The starting design is an 82-residue minibinder that lays its second helix across a largely helical patch of a RiboL-PSP-HEPN domain-containing protein from Betaproteobacteria. Every structure and binding outcome described here comes from computation, not measurement.

Target sequence: MDESDNIPRSPDELEAQAGEVIGRIVFAFSRFEFNLGLCLRNLVGGTDPEAANPLVARLTFKHKLDAMIDVVEHKFASKPECIDDFKKWHRAISALRTKRNSFVHGRWGILEYDQKIVNVAPGLPGDAPQREKRFALGELQQELEGIQRVISDFFALRKKWRI

Starting binder: GIPELKAEIARFQAIIARLKVKLARLQAHKAAVVAQGGKKADKEAADLQGQILITQLLIVFKSQRVKATRKRLKEAEESNGS

Co-folded model of the target and the binder:
């Protein structure tokens, strides 16, 4: 049994530990979005990939994901297994997109007496009810690991289909 | 050969033409939504802007294919001319 399970963390201690996990989540999504953009421009640009930079740079994360499917459908029209692989991945990463919006753009806080980390979706108090989710530290770590797995699947598909 | 390269160019150009029609329809749809206003209309307009950008990206993609295939055609025609 882990001794830390029986001793509550101070608010500063919990915040520092959550901050490390949150920082890794932010890096994971940020690096992924950049690599997704490079993949898109390289797929469409032929001998001049940088020609696509202005269009790719203007796409939101959501639209980069959608663009990836459309480009694969156009490039690999004769390879239905490739299209199916990317569509399965697209469903998985799309399920994480709402979490990405909240984790990257939302507000983080500590609920000291509950020993929880809270994430509140973007928006100001007084409008619609603010969506929030509470995490034990271990649950937040599990979120990071899940994000890392789905991102890793993308790079595995790139290797499998040589893109 | 030369006939196959010409056919490939024509096929890509047909795809580009269809994408340009889709682009014009998306632009018109976005303009209509923007005219409505409000929070729901703003969200829909942003989504349509993303679809516009994706369509423009696909046009770039197929335009690059035409350019590459025309280069191959020119090289094939010059080889047959020697």
């Amino acid at each position: 049994m882990d001794e830390s399970d029986n001793i509550p963390r101070s608010p500063d201690e919990l915040e520092a530990q959550a901050g490390e996990v949150i920082g890794r989540i932010v890096f994971a999504f940020s690096r992924f979005e950049f690599n997704l953009g490079l993949c898109l421009r390289n797929l469409v640009g032929g001998t001049d990939p940088e020609a696509a930079n202005p269009l790719v740079a203007r796409l939101t994360f959501k639209h980069k994901l959608d663009a990836m499917i459309d480009v694969v459908e156009h490039k690999f029209a004769s390879k239905p297994e490739c299209i199916d692989d990317f569509k399965k991945w697209h469903r998985a990463i799309s399920a994480l997109r709402t979490k990405r919006n909240s984790f990257v753009h939302g507000r983080w806080g500590i609920l000291e007496y509950d020993q929880k980390i809270v994430n509140v979706a973007p928006g100001l108090p007084g409008d619609a009810p603010q969506r929030e989710k509470r995490f034990a530290l271990g649950e937040l770590q599990q979120e990071l690991e899940g994000i890392q797995r789905v991102i890793s699947d993308f790079f595995a598909l790139r290797k499998k289909w040589r893109i | 050969g030369i006939p196959e390269l010409k056919a490939e160019i024509a096929r890509f150009q047909a795809i580009i033409a269809r994408l340009k029609v889709k682009l014009a329809r998306l632009q018109a749809h976005k303009a209509a939504v923007v005219a409505q206003g409000g929070k729901k209309a703003d969200k829909e307009a942003a989504d349509l802007q993303g679809q516009i950008l994706i369509t423009q990206l696909l046009i770039v993609f197929k335009s690059q294919r035409v350019k590459a295939t025309r280069k191959r055609l020119k090289e094939a025609e010059e080889s047959n001319g020697s």

Binder Leu53, Ile54, Leu57, Leu58 and Phe61 form a hydrophobic strip facing the target. At one end, binder Asp47 makes a salt bridge with target Lys62 and a hydrogen bond to target His63. At the other, binder Lys62 and Gln64 meet target His74 and Gly45, respectively.

## Round 1: p.Gln56Val/p.Leu58His

Binder Gln56 rests against target Leu55, and binder Leu58 against target Asp70, Val71 and His74. The predicted effect of replacing both is a large decrease in binding. No reliable bound arrangement emerges. Histidine may be too polar beside target Val71, though either change could be responsible.

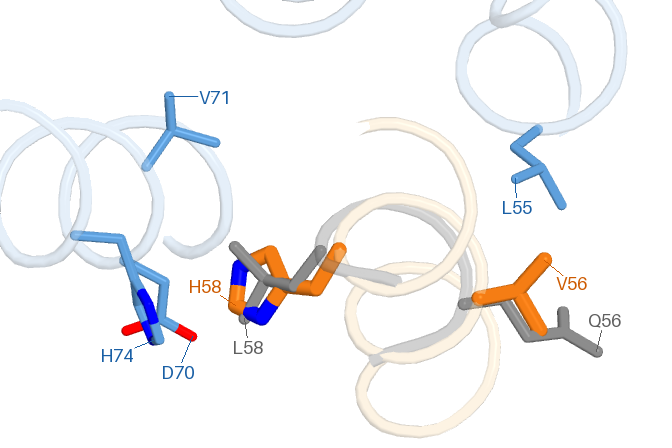
Changes p.Gln56Val/p.Leu58His laid onto the earlier pose, with old side chains gray, new ones orange, and target Leu55, Asp70, Val71 and His74 blue. Only one of the repeated predictions is pictured each time, with dashes for its possible hydrogen bonds; only those that persist from model to model count as bonds in the text.

## Round 2: p.Gly50Tyr/p.Leu57Met

Binder Gly50 grazes target Leu59 and His63, while binder Leu57 nestles among target Val44, Leu55 and Val56. These changes sharply lower the binder's predicted affinity, and its placement becomes uncertain. Tyrosine may crowd the interface, or flexible methionine may fit the nonpolar patch less well.

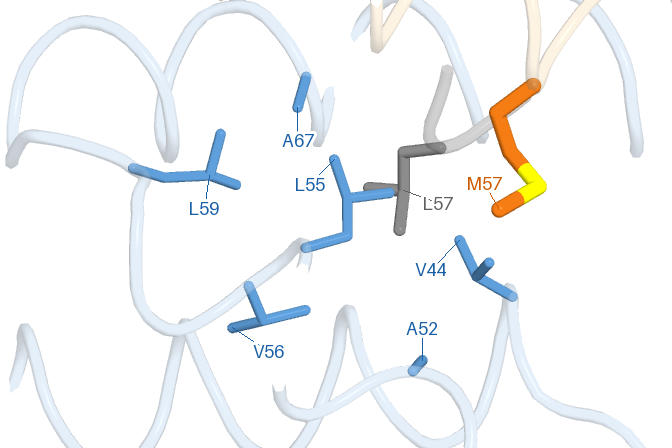
Change p.Leu57Met beside target Val44, Leu55 and Val56.

## Round 3: p.Arg18Lys

Arg18, on the binder's first helix, has no lasting target contact. With p.Arg18Lys, the binder is expected to hold the target about as firmly. Lysine keeps the charge and also stays off the interface, which probably explains the result. The change is not kept.

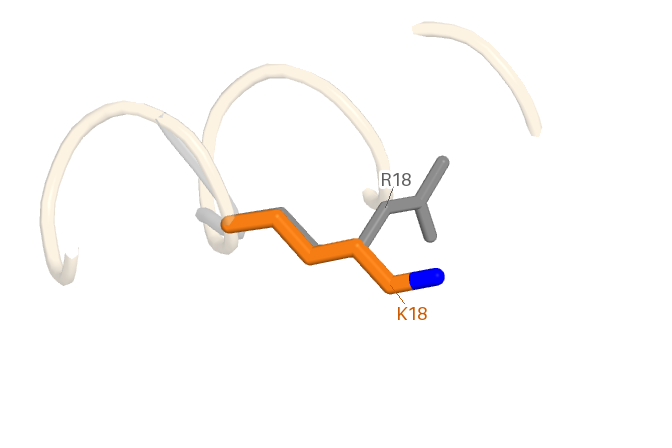
Change p.Arg18Lys, with no target residue near enough to draw.

## Round 4: p.Gln51His/p.Leu57Tyr

Binder Gln51 brushes target His63, and binder Leu57 occupies the patch around target Val44. Computed binding for this pair falls steeply. The binder finds no dependable pose, perhaps because tyrosine's ring and hydroxyl fit poorly among aliphatic side chains, although the histidine may contribute.

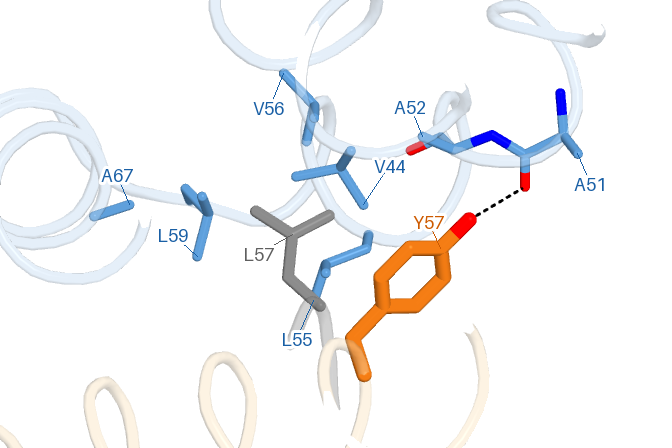
Change p.Leu57Tyr near target Val44, Ala52, Leu55 and Val56.

## Round 5: p.Ile54Val/p.Arg65Asp

Binder Ile54 lies against target His63, Asp66, Ala67 and Asp70; binder Arg65 has no steady partner. Together, the changes greatly reduce modelled affinity.

Val54 retains target His63 and Ala67 but no longer reaches the aspartates. Asp65 stays unengaged, while binder Phe61 picks up target Val71. Losing a methyl group plausibly loosens the packing, but the charge reversal cannot be ruled out.

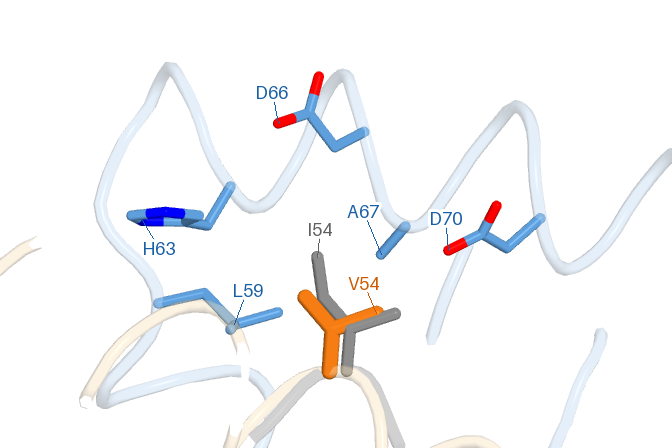
Change p.Ile54Val facing target His63, Asp66, Ala67 and Asp70.

## Round 6: p.Leu57Gly/p.Lys62Trp

Binder Leu57 covers target Val44, Leu55 and Val56, and binder Lys62 leans on target His74. With both replaced, the binder is predicted to hold far less firmly, and it has no clear docking position. Glycine removes the hydrophobic side chain and tends to destabilize helices, making it the likelier cause, though tryptophan is not tested alone.

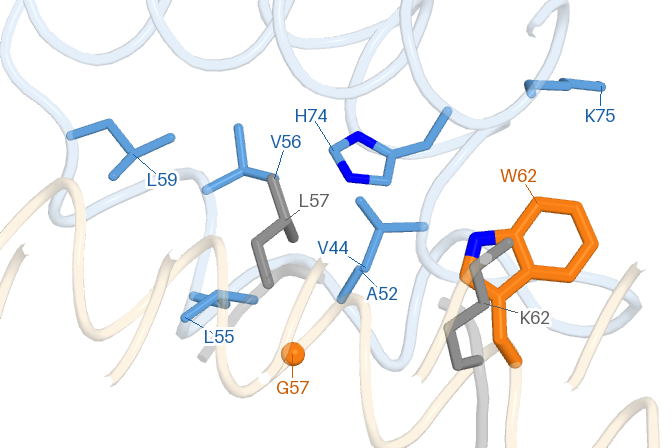
Changes p.Leu57Gly/p.Lys62Trp with target Val44, Leu55, Val56 and His74.

## Round 7: p.Gln64Tyr

Binder Gln64 touches target Gly45, where a helix gives way to a loop. The predicted result for p.Gln64Tyr is a decrease in binding. Tyrosine only skims target Val44 and Gly46, suggesting that a large ring cannot settle against this stretch of backbone.

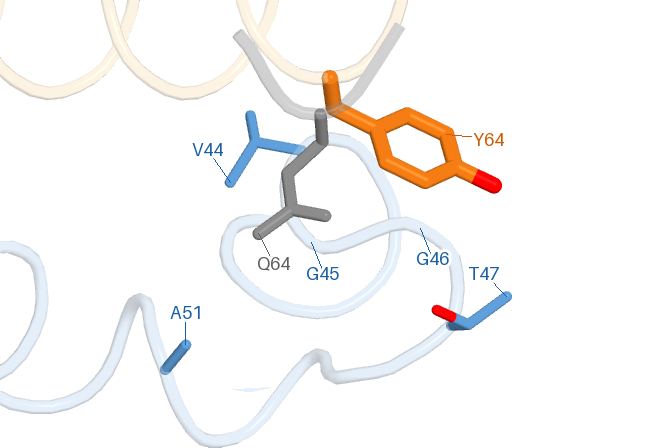
Change p.Gln64Tyr beside target Val44, Gly45 and Gly46.

## Round 8: p.Gln64Asn/p.Glu77Arg

Binder Gln64, against target Gly45, is shortened, and binder Glu77, which has no stable target contact, reverses its charge. The pair increases the binder's predicted affinity.

Asn64 hydrogen-bonds to the backbone of target Val44 and Gly45 and rests on Gly46. Binder Phe61 also reaches target Leu43, while Arg77 remains unengaged. The shorter amide seems better placed to meet the backbone, although a longer-range effect of the new charge is possible. This becomes the best design so far, and both changes carry forward.

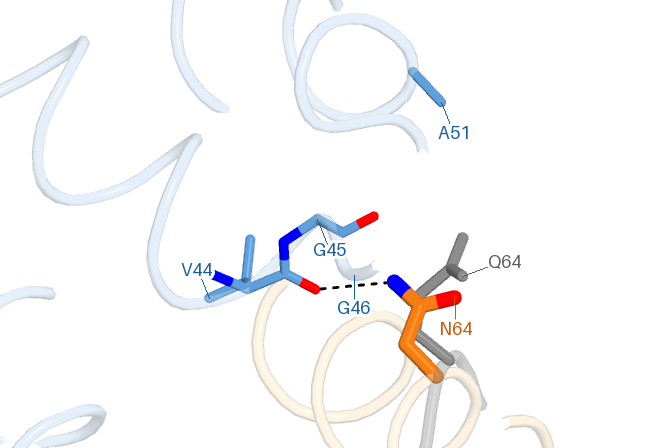
Change p.Gln64Asn beside target Val44, Gly45 and Gly46.

## Round 9: p.Leu53Ile

Binder Leu53 sits against target Arg58 and Leu59. With p.Leu53Ile, the modelled grip is about as firm. Isoleucine keeps those neighbours and adds target Leu55, so a nonpolar side chain of equal size apparently serves equally well. Leucine stays.

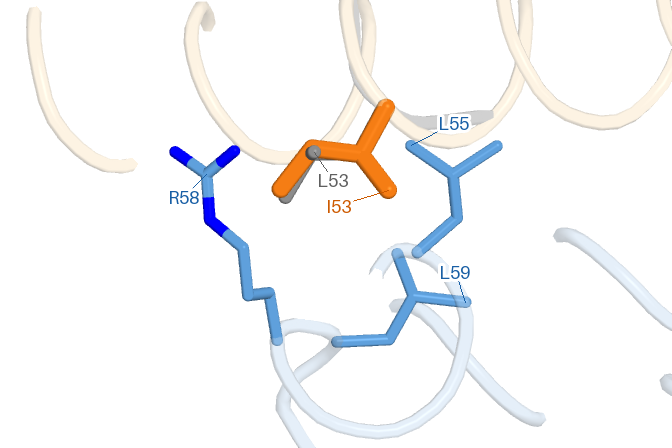
Change p.Leu53Ile with target Leu55, Arg58 and Leu59.

## Round 10: p.Gly50Tyr/p.Phe61Met

Binder Gly50 lightly touches target Leu59 and His63, and binder Phe61 spans target Leu43, Val44, His74 and Lys75. Predicted binding for this pair shows a large drop.

Tyr50 presses on target Leu59, His63 and Asp66 and hydrogen-bonds to Asp70 and the Ala67 backbone. Met61 keeps only target Val44 and Lys75, and binder Val60 now meets Val44. Meanwhile, binder Asp47 loses its salt bridge and hydrogen bond, and binder Ile54 leaves target His63. Tyrosine may be displacing more useful contacts than it creates, with methionine possibly adding to the cost.

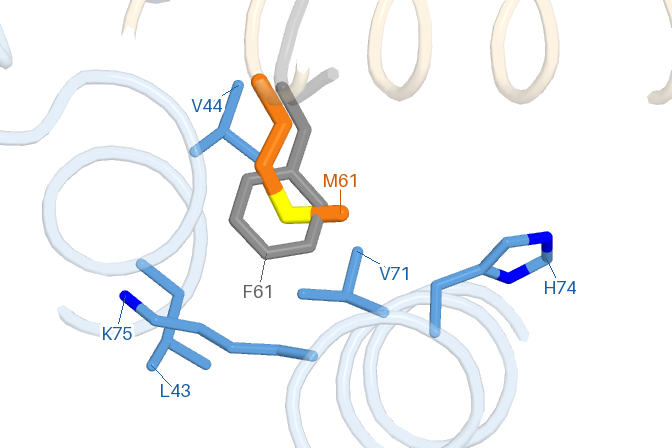
Change p.Phe61Met among target Leu43, Val44, His74 and Lys75.

## Round 11: p.Ala46Gln

Binder Ala46 only just reaches target His63. The p.Ala46Gln change leaves computed affinity essentially unaltered. Glutamine makes the same glancing contact, so this position is probably peripheral. Binder Lys62 loses a hydrogen bond to the target His74 backbone, present in the best design so far, at no evident cost. Alanine is retained.

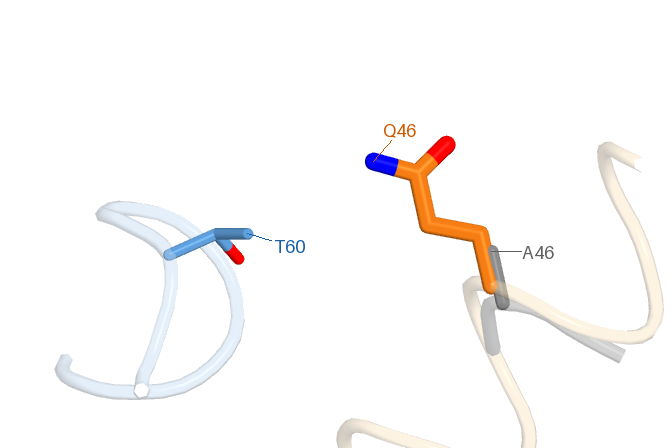
Change p.Ala46Gln near target Thr60.

## Round 12: p.Leu58Phe/p.Lys62Glu

Binder Leu58 contacts target Asp70, Val71 and His74, while binder Lys62 lies along His74 and bonds to its backbone. With these changes, the binder is expected to hold much less firmly.

Phe58 keeps the same neighbours, but Glu62 disengages. Binder Asp47 loses its links to target Lys62 and His63, and binder Ile54 loses target Asp66. The larger ring may shift the helix, or glutamate may be repelled by target Asp70.

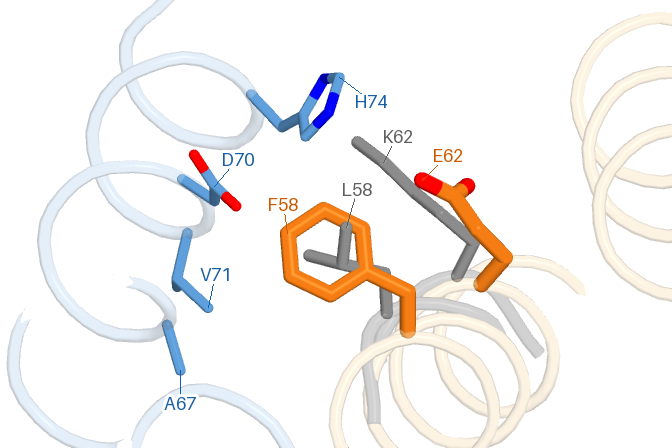
Changes p.Leu58Phe/p.Lys62Glu facing target Asp70, Val71 and His74.

## Round 13: p.Leu57Glu/p.Phe61Tyr

Binder Leu57 and Phe61, a helical turn apart, both touch target Val44 and nearby residues. The computed effect on binding is a large decrease, with no trustworthy pose. Burying glutamate's charge in a nonpolar patch is the probable penalty, though tyrosine's added hydroxyl may matter too.

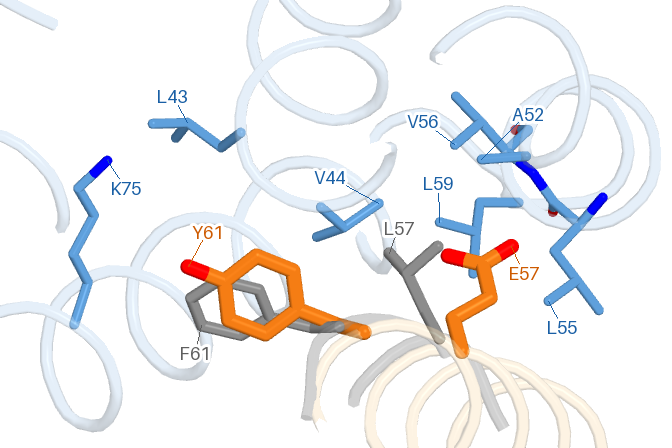
Changes p.Leu57Glu/p.Phe61Tyr laid onto the earlier pose, with target Leu43, Val44, Leu55, Val56 and Lys75.

## Round 14: p.Phe61Ala

Binder Phe61 bridges from target Leu43 and Val44 to His74 and Lys75. Trimming it to alanine decreases predicted affinity. Ala61 reaches only target Val44. Binder Val60 and Asn64 gain packing against target Val44 and Gly45, respectively, but apparently too little to replace the ring.

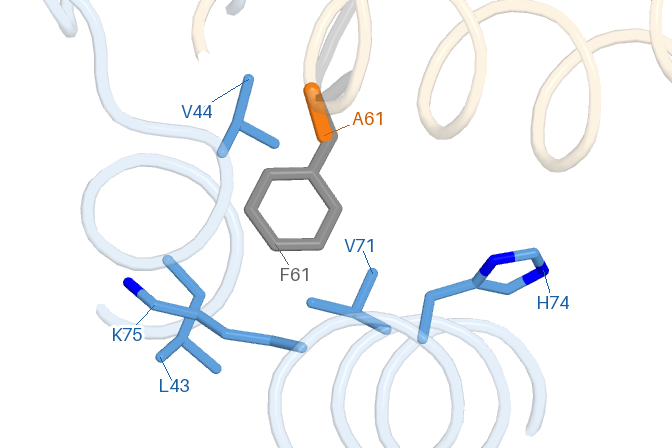
Change p.Phe61Ala among target Leu43, Val44, His74 and Lys75.

## Round 15: p.Leu53Met

Binder Leu53 adjoins target Arg58 and Leu59. With p.Leu53Met, the binder's predicted hold is far weaker. Methionine touches the same residues, so the contacts do not explain the loss. Since isoleucine is tolerated, a compact, branched shape may matter here.

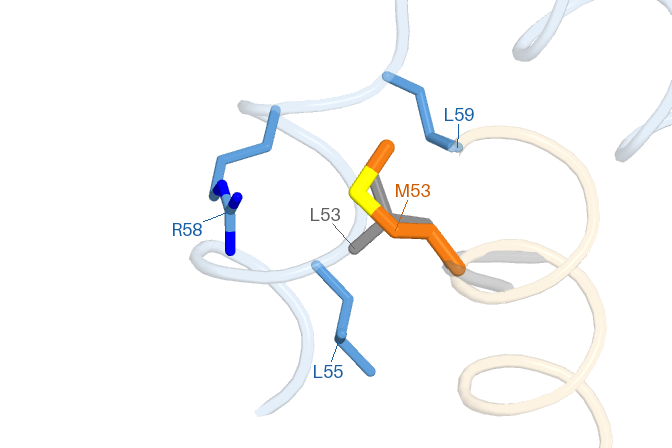
Change p.Leu53Met with target Leu55, Arg58 and Leu59.

## Round 16: p.Phe61Asp/p.Lys62Tyr

Binder Phe61 and Lys62 both contact target His74, and the ring also covers target Leu43, Val44 and Lys75. Predicted binding for this pair is about unchanged.

Asp61 still touches target Val44 and forms a salt bridge with Lys75. Tyr62 rests on target His74 and hydrogen-bonds to it. Binder Arg65 bonds to the His74 backbone and lies against target Lys75, despite their like charges. These polar links seem to offset the missing phenylalanine. Neither change is kept.

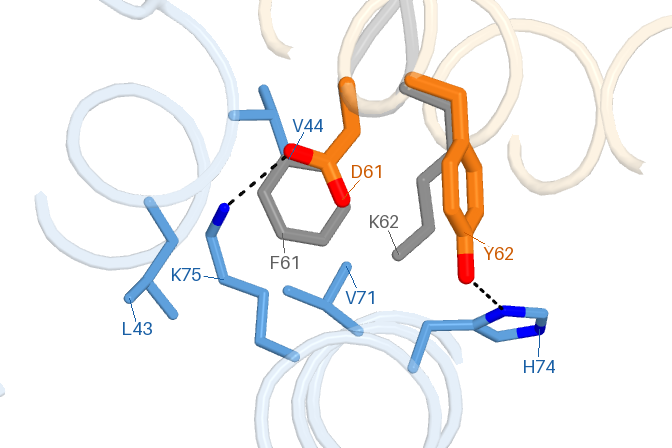
Changes p.Phe61Asp/p.Lys62Tyr near target Val44, His74 and Lys75.

## Round 17: p.Lys62Asn

Binder Lys62 runs alongside target His74 and hydrogen-bonds to its backbone. The p.Lys62Asn change increases the binder's modelled affinity.

Asn62 hydrogen-bonds to target His74, binder Arg65 takes over the backbone bond, and binder Phe61 gains target Val71. The short, neutral amide probably satisfies the histidine while leaving room for its neighbours. The change joins the best design so far.

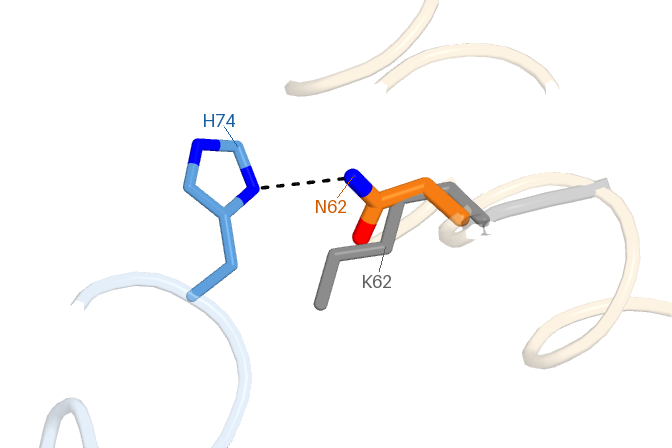
Change p.Lys62Asn beside target His74.

## Round 18: p.Phe61Pro/p.Asn64Glu

Binder Phe61 now touches target Leu43, Val44, Val71, His74 and Lys75, and binder Asn64 bonds to the backbone of target Val44 and Gly45. With both replaced, the binder is predicted to hold far less firmly and cannot be placed with confidence. Proline may kink the helix, while glutamate cannot donate hydrogen bonds as an amide does; either could be responsible.

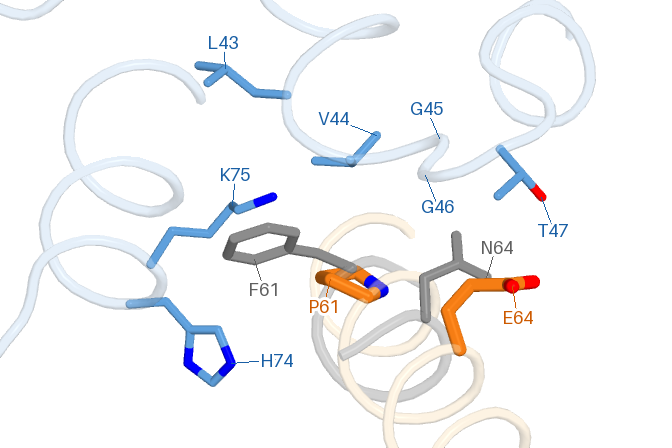
Changes p.Phe61Pro/p.Asn64Glu with target Val44, Gly45, Gly46, His74 and Lys75.

## What the target wants

The best design overall comes from round 17 and carries p.Lys62Asn/p.Gln64Asn/p.Glu77Arg. It is predicted to bind far better than the start, with a confidently modelled interface.

Final binder: GIPELKAEIARFQAIIARLKVKLARLQAHKAAVVAQGGKKADKEAADLQGQILITQLLIVFNSNRVKATRKRLKEARESNGS

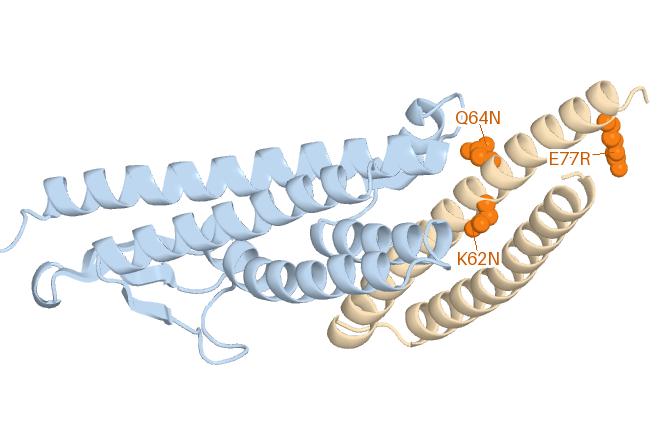
The final complex, with the target pale blue, the binder pale orange, and side chains that differ from the start as orange spheres.

The predictions favor an unbroken helix with a hydrophobic centre: leucine or isoleucine at binder position 53, isoleucine at 54, and leucines at 57 and 58. The evidence for the last three comes only from paired changes, but every variant replacing Leu57 loses a dependable pose. Position 61 prefers phenylalanine to alanine, although aspartate, bridging to target Lys75, does about as well when accompanied by Tyr62.

At the ends, the predictions favor short polar side chains: binder Asp47 for target Lys62 and His63, binder Asn62 for target His74, supported by binder Arg65, and binder Asn64 for the target backbone at Val44 and Gly45. They argue against methionine at binder position 53 and tyrosine at 64 and, less directly, against added bulk at 50 or 58, charge at 57, and glycine or proline within the hydrophobic strip.